# Designing a nanobody against a Treponema NIPSNAP domain-containing protein

The target, a NIPSNAP domain-containing protein from unclassified Treponema: MVYLIRNVRVTGDWEKMESAAGDFVKHWAKQPQARSVEAWGNIAGPQDAYRFVAKFDSLADEEKFSLGLMEDKGYWEVMTRFIEVFSLEDDELVRTMD

The starting nanobody (both chains are numbered sequentially): QVKLEESGGGLVQAGRSLRLSCAASEHLLNFALMGWFRQAPGKERESVAVISVLTDRTSYADSVKGRFTISRDNAKKTLYLQMNSLKPEDTAVYYCAALGRNPEDGLSWGQGTQVTVSS

Predicted starting complex, target first:
Amino acid sequence: MVYLIRNVRVTGDWEKMESAAGDFVKHWAKQPQARSVEAWGNIAGPQDAYRFVAKFDSLADEEKFSLGLMEDKGYWEVMTRFIEVFSLEDDELVRTMD
Amino acid sequence: QVKLEESGGGLVQAGRSLRLSCAASEHLLNFALMGWFRQAPGKERESVAVISVLTDRTSYADSVKGRFTISRDNAKKTLYLQMNSLKPEDTAVYYCAALGRNPEDGLSWGQGTQVTVSS
């Protein structure tokens, strides 16, 4: 399995956090290649750290997902609202071992 | 405050090439996304090409795939759009855009540069 993980911190408007996160997840979920799209918060650890996680069968599916996502005309609007709430730390592209 | 300044537009015959430049006031690595948009008279502004600074992936509108190439030069703080095989349908004001990584950064736009393609 392959995962795309966006690591973020809530450094902006907390009042908009749930709406921004929901719109972001919906935008990612529009692309058919992801098995799942989720937002993860910590039960323990830094309470302002979040992860947006998309799961794929293969790297090829992730490449199609990312291409389709960036071509969608709503992408910049969703990202603009996203940045009002979250600071982007990094993106990770990972695979399961074994 | 991030400043973006486009240059390289002009009048050009169909089939020819132009290269647009977008000079940024800060390091390009400070952004999450950079891209080129265009707006023809009477039409909505549309995304033309985008590059993710986070992953280095690029994406293009179907109408420009194979003809346009987005690139960047971090040392010069400049984003480029190489436009080959220009068509009259490419006539528009072209805008550079950059989205920061943090809430205080936001979305920044350049002033636009006119590209006119004659048949």
């Amino acid at each position: 399995m392959v995962y795309l993980i966006r690591n973020v911190r809530v450094t902006g408007d907390w009042e908009k956090m749930e709406s921004a996160a929901g719109d972001f997840v919906k935008h990612w979920a529009k692309q058919p290649q992801a098995r799942s799209v989720e937002a993860w918060g910590n039960i323990a650890g830094p309470q302002d750290a979040y992860r947006f996680v998309a799961k794929f069968d293969s790297l090829a599916d992730e490449e199609k997902f990312s291409l389709g996502l960036m071509e969608d005309k709503g992408y910049w609007e969703v990202m603009t609202r996203f940045i009002e709430v979250f600071s982007l730390e990094d993106d990770e592209l990972v695979r399961t071992m074994d | 405050q991030v400043k973006l300044e486009e240059s390289g537009g002009g009048l050009v015959q169909a089939g020819r090439s132009l290269r647009l430049s977008c000079a940024a006031s800060e390091h390009l690595l400070n952004f999450a996304l950079m891209g080129w948009f265009r707006q023809a008279p009477g039409k909505e502004r549309e995304s033309v090409a985008v590059i993710s600074v986070l992953t280095d992936r690029t994406s293009y509108a179907d109408s420009v795939k194979g003809r346009f190439t987005i690139s960047r030069d971090n040392a010069k703080k400049t984003l480029y759009l190489q436009m080959n095989s220009l068509k009259p349908e490419d006539t528009a004001v072209y805008y550079c855009a950059a989205l920061g990584r943090n809430p205080e950064d936001g979305l920044s736009w350049g002033q636009g540069t006119q590209v006119t393609v004659s048949s």

Every structure and outcome here is a computational prediction, untested in the lab.

## Round 1: L33Y, L99I, G100Y, N102Y

These four swaps rank far lower than the start. The nanobody's L33 originally rests against the target helix bearing Y75, W76 and M79, and its L99 meets M79, T80 and I83. G100 grazes target I83, while N102 hydrogen-bonds to target S87. The variant has no reliable placement. Three new tyrosines may be too bulky, but no single swap can be blamed.

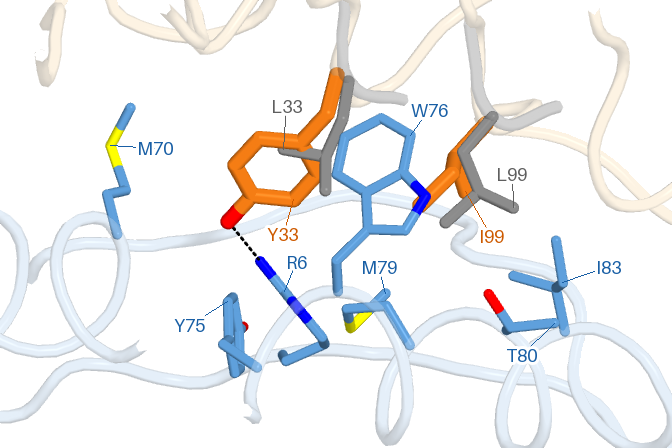
L33Y and L99I near target Y75, W76, M79 and I83, with old side chains gray, new ones orange and target residues blue. These views use one predicted model apiece and draw its polar contacts as dashes; the discussion ignores those that don't recur across predictions.

## Round 2: L33Y, M34L, L99P, P103S

This set also ranks far below the start, with no dependable complex. It alters both helix-facing leucines, along with M34, which only brushes target W76, and P103, which lies against target G12, E84, F86 and S87. Proline at 99 could distort CDR3, though L33Y is a suspect shared with round 1.

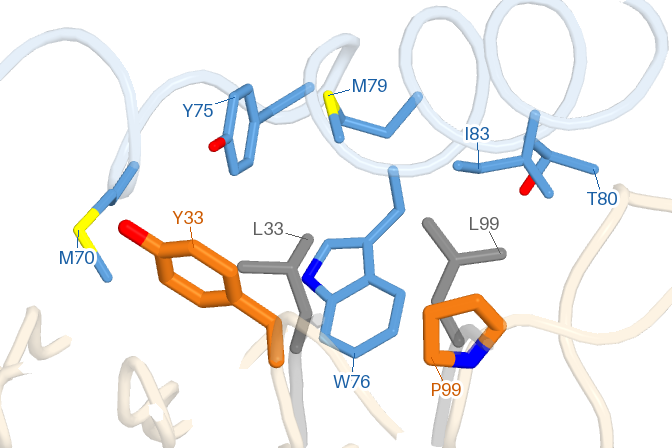
L33Y and L99P, laid onto the earlier pose, beside target Y75, W76, M79 and I83.

## Round 3: R57M, L99M

The pair is computed to be strongly unfavorable, and its position on the target is uncertain. Methionine cannot replace the salt bridge from the nanobody's R57 to target E62, and at 99 it trades a branched side chain for a more flexible one. Either could matter.

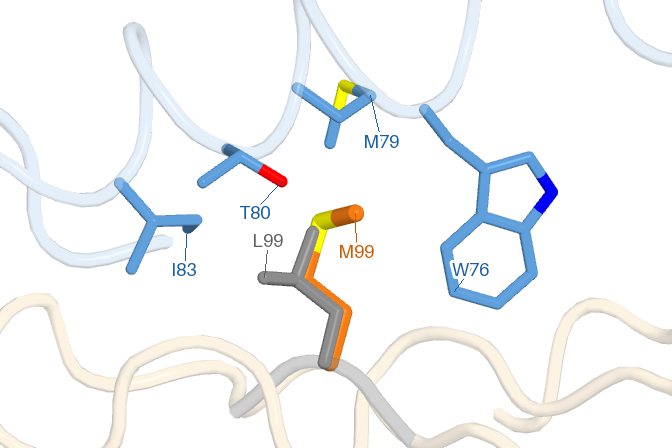
L99M, overlaid on the earlier pose, with target W76, M79, T80 and I83.

## Round 4: S59Y

S59Y ranks higher and becomes the working design. Serine at this CDR2 position touches only target M70, whereas tyrosine reaches both M70 and E71. A broad ring probably covers this stretch of helix better, enough to outweigh two losses: the salt bridge from nanobody K65 to E71, and P103's contact with target F86.

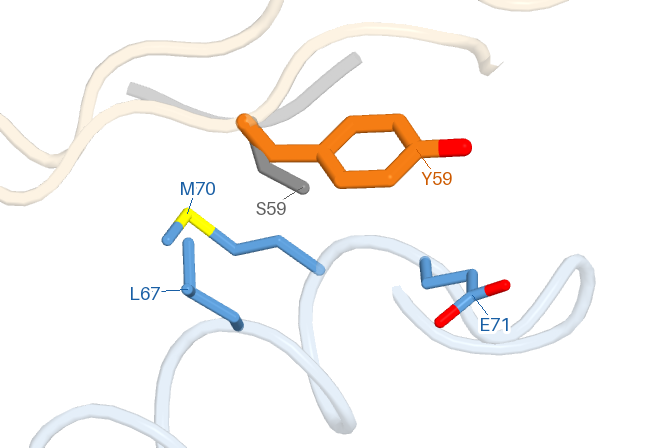
S59Y beside target L67, M70 and E71.

## Round 5: Y59F, G100S, R101S, P103G

Together these rank far below the working design. F59 shifts from target E71 toward S66 and L67, keeping M70, and S100 still just skims I83. S101 retains the backbone hydrogen bond to target L88 but loses arginine's side-chain contact there and its bond to the E89 backbone. G103 exchanges proline's contacts for a backbone bond to target I83.

The nanobody's L99 also leaves W76 and T80, and N102 loses its bond to S87. A looser CDR3 is a plausible explanation.

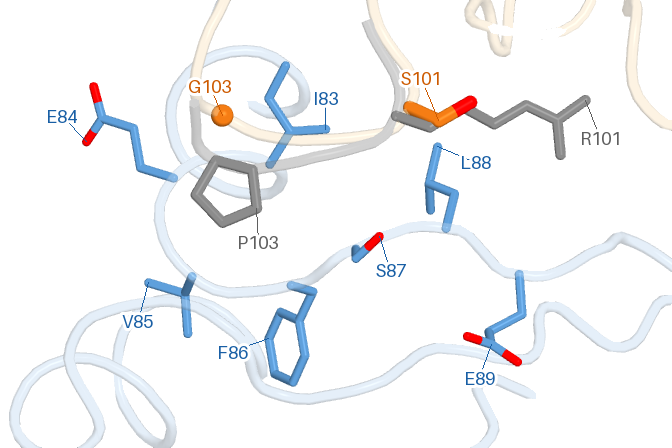
P103G and R101S along target I83 to E89.

## Round 6: R101L

On its own, R101L ranks far lower, and the nanobody can no longer be placed with confidence. Arginine in CDR3 lies against target L88 and bonds to the backbones of L88 and E89. Leucine cannot make side-chain hydrogen bonds, which may matter in this version of the loop, but the old contacts alone do not explain so large a drop.

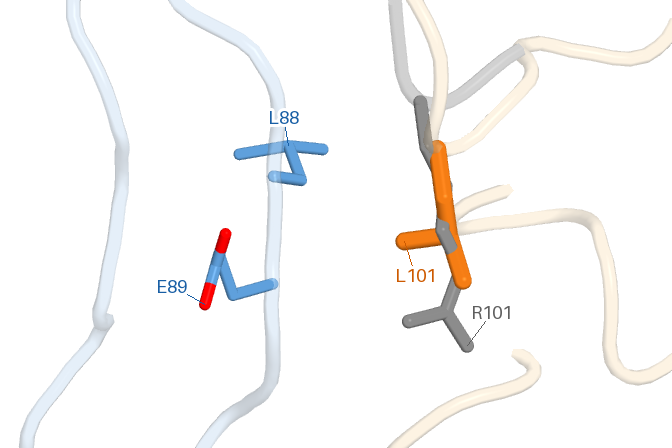
R101L next to target L88 and E89.

## Round 7: G100S, R101Y

These swaps are computed to be highly unfavorable and yield no trustworthy complex. Tyrosine displaces the arginine beside target L88 and E89. G100 has little contact to lose, but glycine permits backbone angles that serine resists, so loop shape may contribute.

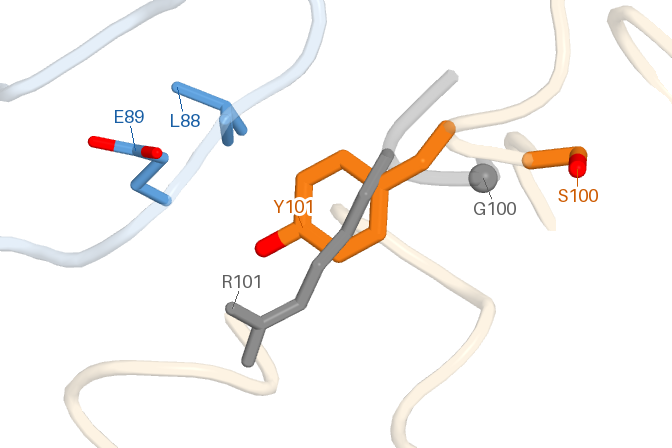
R101Y and G100S with target L88 and E89.

## Round 8: Y59T, A97H

This variant ranks lower. The nanobody's T59 still meets target M70 and E71, and H97 touches W76 as alanine did. New contacts even appear elsewhere, with target M70, T80 and L88, so the contact pattern does not account for the decline.

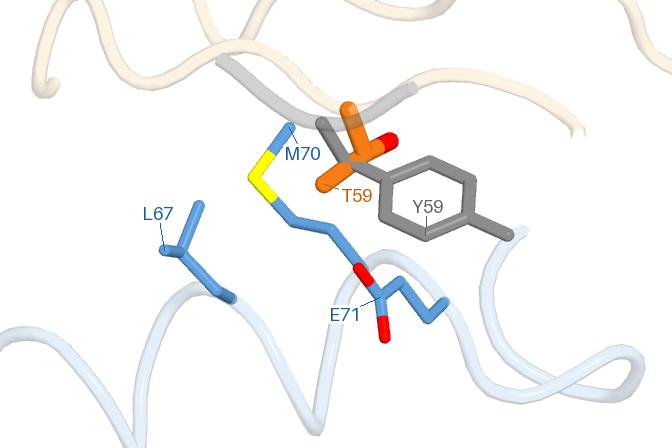
Y59T near target L67, M70 and E71.

## Round 9: G35F, A97L

The two swaps rank far lower, leaving the binding arrangement unresolved. Both enlarge small nanobody residues facing target W76, which G35 grazes and A97 contacts directly. They may fill the space the tryptophan needs.

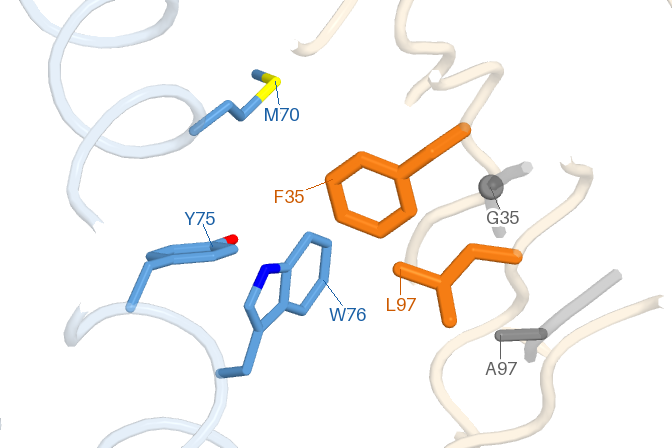
G35F and A97L around target M70, Y75 and W76.

## Round 10: Y59R, G100Q, N102D, P103I

This combination is computed to be very unfavorable, again without a reliable complex. It removes the ring over target M70 and E71 and rewrites three CDR3 positions. N102D puts a negative charge on target S87's bonding partner, near an already acidic region, though its role cannot be separated from the rest.

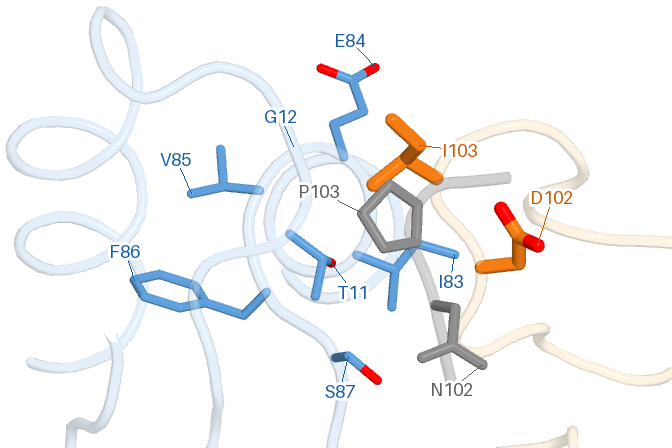
P103I and N102D near target G12, E84, F86 and S87.

## Round 11: Y59N, L107F

The pair ranks lower. N59 keeps its contacts with target M70 and E71 and adds hydrogen bonds to E71 and the L67 backbone, while the K65 salt bridge returns. F107 meets target W76 as leucine did, but the nanobody's L99 loses touch with that tryptophan. The extra polar bonds apparently fail to offset losing the ring at 59 or adding bulk at 107.

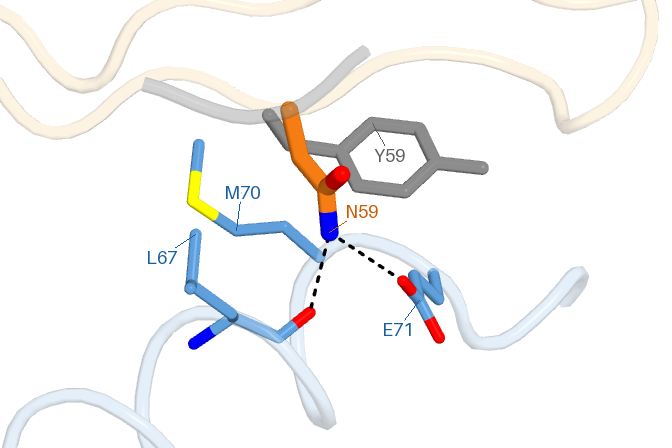
Y59N with target L67, M70 and E71.

## Round 12: V50Y, S52E

These CDR2 swaps rank higher, and both join S59Y in the working design. V50 rested against target W76; Y50 spans M70, Y75 and W76 and hydrogen-bonds to the M70 backbone. S52 hardly reached M70; E52 contacts it, forms a salt bridge with target R6 and hydrogen-bonds to Y75.

The nanobody's L54 also gains target L88 and D90, and R57 bonds to S66. Matching a ring to the hydrophobic patch and an acid to R6 seems to outweigh L99's lost contact with W76 and E52's closeness to the like-charged target D91. How the two swaps share the gain is unknown.

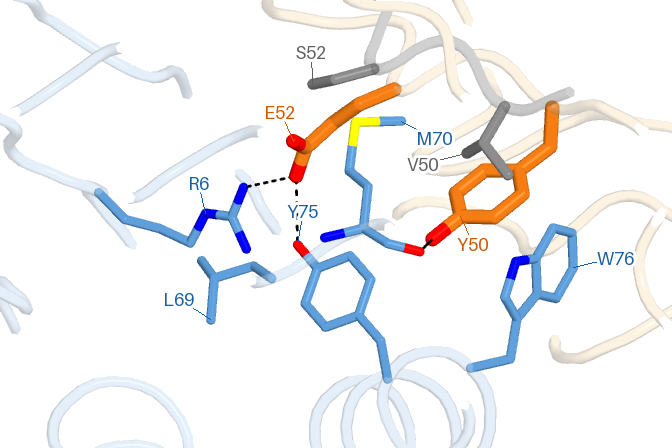
V50Y and S52E among target R6, M70, Y75 and W76.

## Round 13: M34L, T58Y, R101L, P103S

The set is computed to be favorable, and all four swaps are carried forward. Positions 34 and 58 remain at the fringe of the interface. L101 keeps the backbone pairing and side-chain contact with target L88, giving up arginine's additional bonds. S103 trades proline's broad contact for a backbone hydrogen bond to target I83, possible because serine has the amide hydrogen that proline lacks. The nanobody's L99 regains W76.

R101L ranked far lower alone in round 6, so its effect depends on context. The new backbone bond or the revised CDR2 may be what accommodates it.

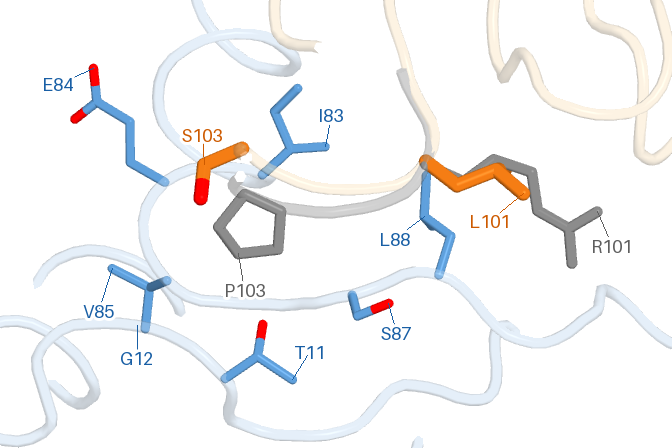
R101L and P103S beside target I83, E84, S87 and L88.

## Round 14: Y59F, S103L

This pair ranks about level with the working design, which stays unchanged. F59 covers target M70 and E71, suggesting that the ring matters more than the hydroxyl. L103 preserves the backbone bond to target I83 and adds contact with E84, while N102 loses its bond to S87. Gains and losses may simply cancel.

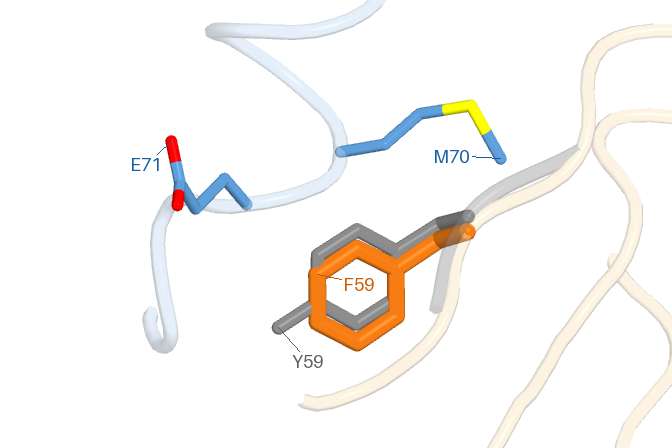
Y59F against target M70 and E71.

## Round 15: E52S, Y59S, L101R, S103P

Restoring these four starting residues ranks lower. S52 gives up target R6 and Y75, S59 no longer reaches E71, and P103 recovers its old contacts at the expense of the I83 backbone bond. R101 regains its bond to target E89 and R57 adds a salt bridge to E63, but these evidently do not compensate.

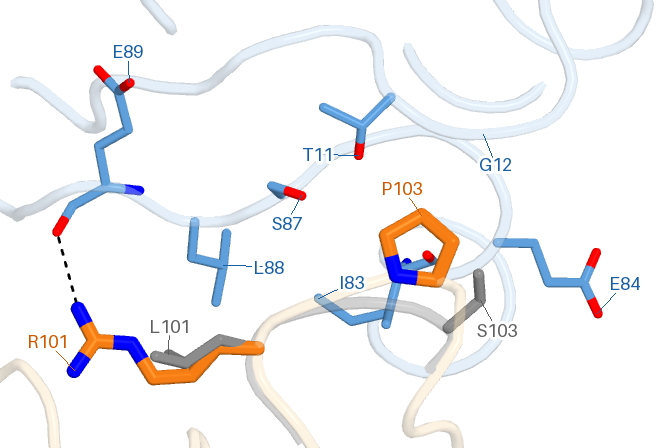
S103P and L101R near target I83, E84, L88 and E89.

## Round 16: Y50S, I51Y, R57K, Y58R

These swaps are computed to be unfavorable. S50 hydrogen-bonds to target W76 but loses tyrosine's coverage of M70, Y75 and W76. K57 preserves the links to target E62 and S66, while the nanobody's positions 51 and 58 make little contact before or after. Losing the ring at 50 is the likeliest cause, though it is not isolated.

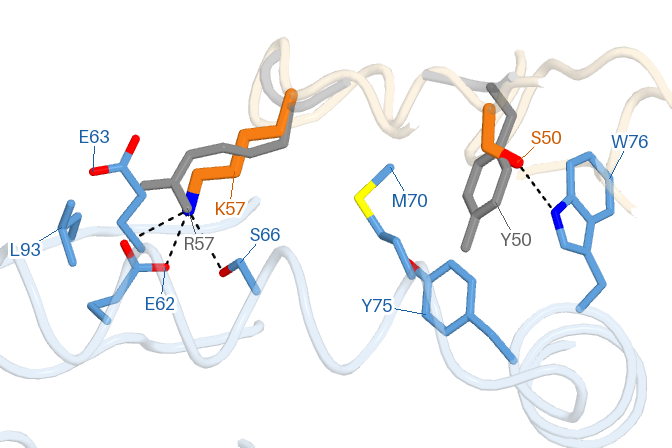
R57K and Y50S with target E62, S66, M70, Y75 and W76.

## Round 17: Y50V, E52I, T55F, R57N

The variant ranks far lower, with no convincing placement. It removes the ring at 50 and the charges that pair with target R6 and E62, and puts phenylalanine where T55 touched the acidic target D91. CDR2 probably loses too many anchors at once.

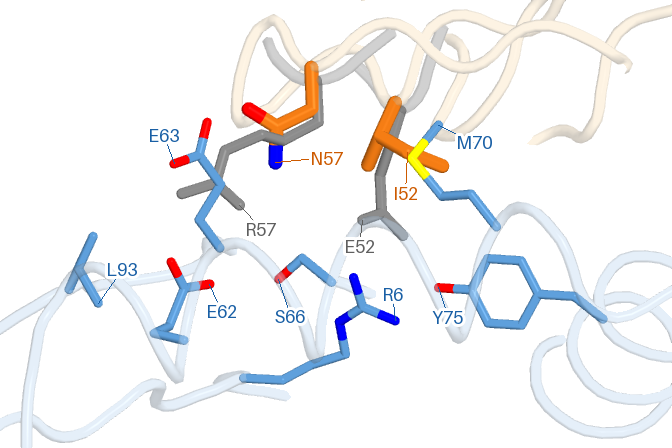
R57N and E52I, superimposed on the earlier pose, near target R6, E62, S66 and Y75.

## What the predictions favor

The best design comes from round 13 and carries M34L, V50Y, S52E, T58Y, S59Y, R101L and P103S. It ranks far above the start, with a confidently predicted interface.

Its sequence: QVKLEESGGGLVQAGRSLRLSCAASEHLLNFALLGWFRQAPGKERESVAYIEVLTDRYYYADSVKGRFTISRDNAKKTLYLQMNSLKPEDTAVYYCAALGLNSEDGLSWGQGTQVTVSS

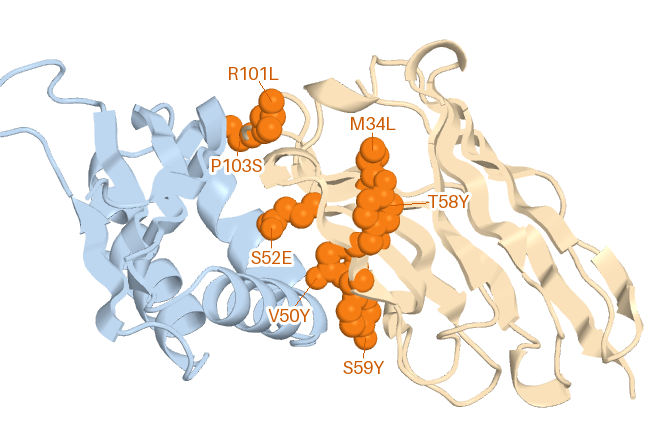
The final complex, with the target pale blue, the nanobody pale orange and side chains that differ from the start as orange spheres.

The predictions favor hydrophobic coverage of the target's helical surface from M70 to I83. The nanobody's L33, F37, A97, L99 and L107 gather around W76, with tyrosine at 50 and an aromatic ring at 59 extending over M70. Around this core, they favor an acid at 52 for target R6 and a positive side chain at 57 for E62.

CDR3 in the best design makes backbone hydrogen bonds from 101 to target L88 and from 103 to I83, which proline at 103 cannot do, while N102 bonds to S87. Leucine at 101 is favored only alongside other changes.

The changes to avoid are added bulk at 33, 35, 97 or 107, replacing L99 or G100, and stripping CDR2 of its rings or charges. Most appear only in combinations, so these cautions apply more firmly to regions than to individual residues.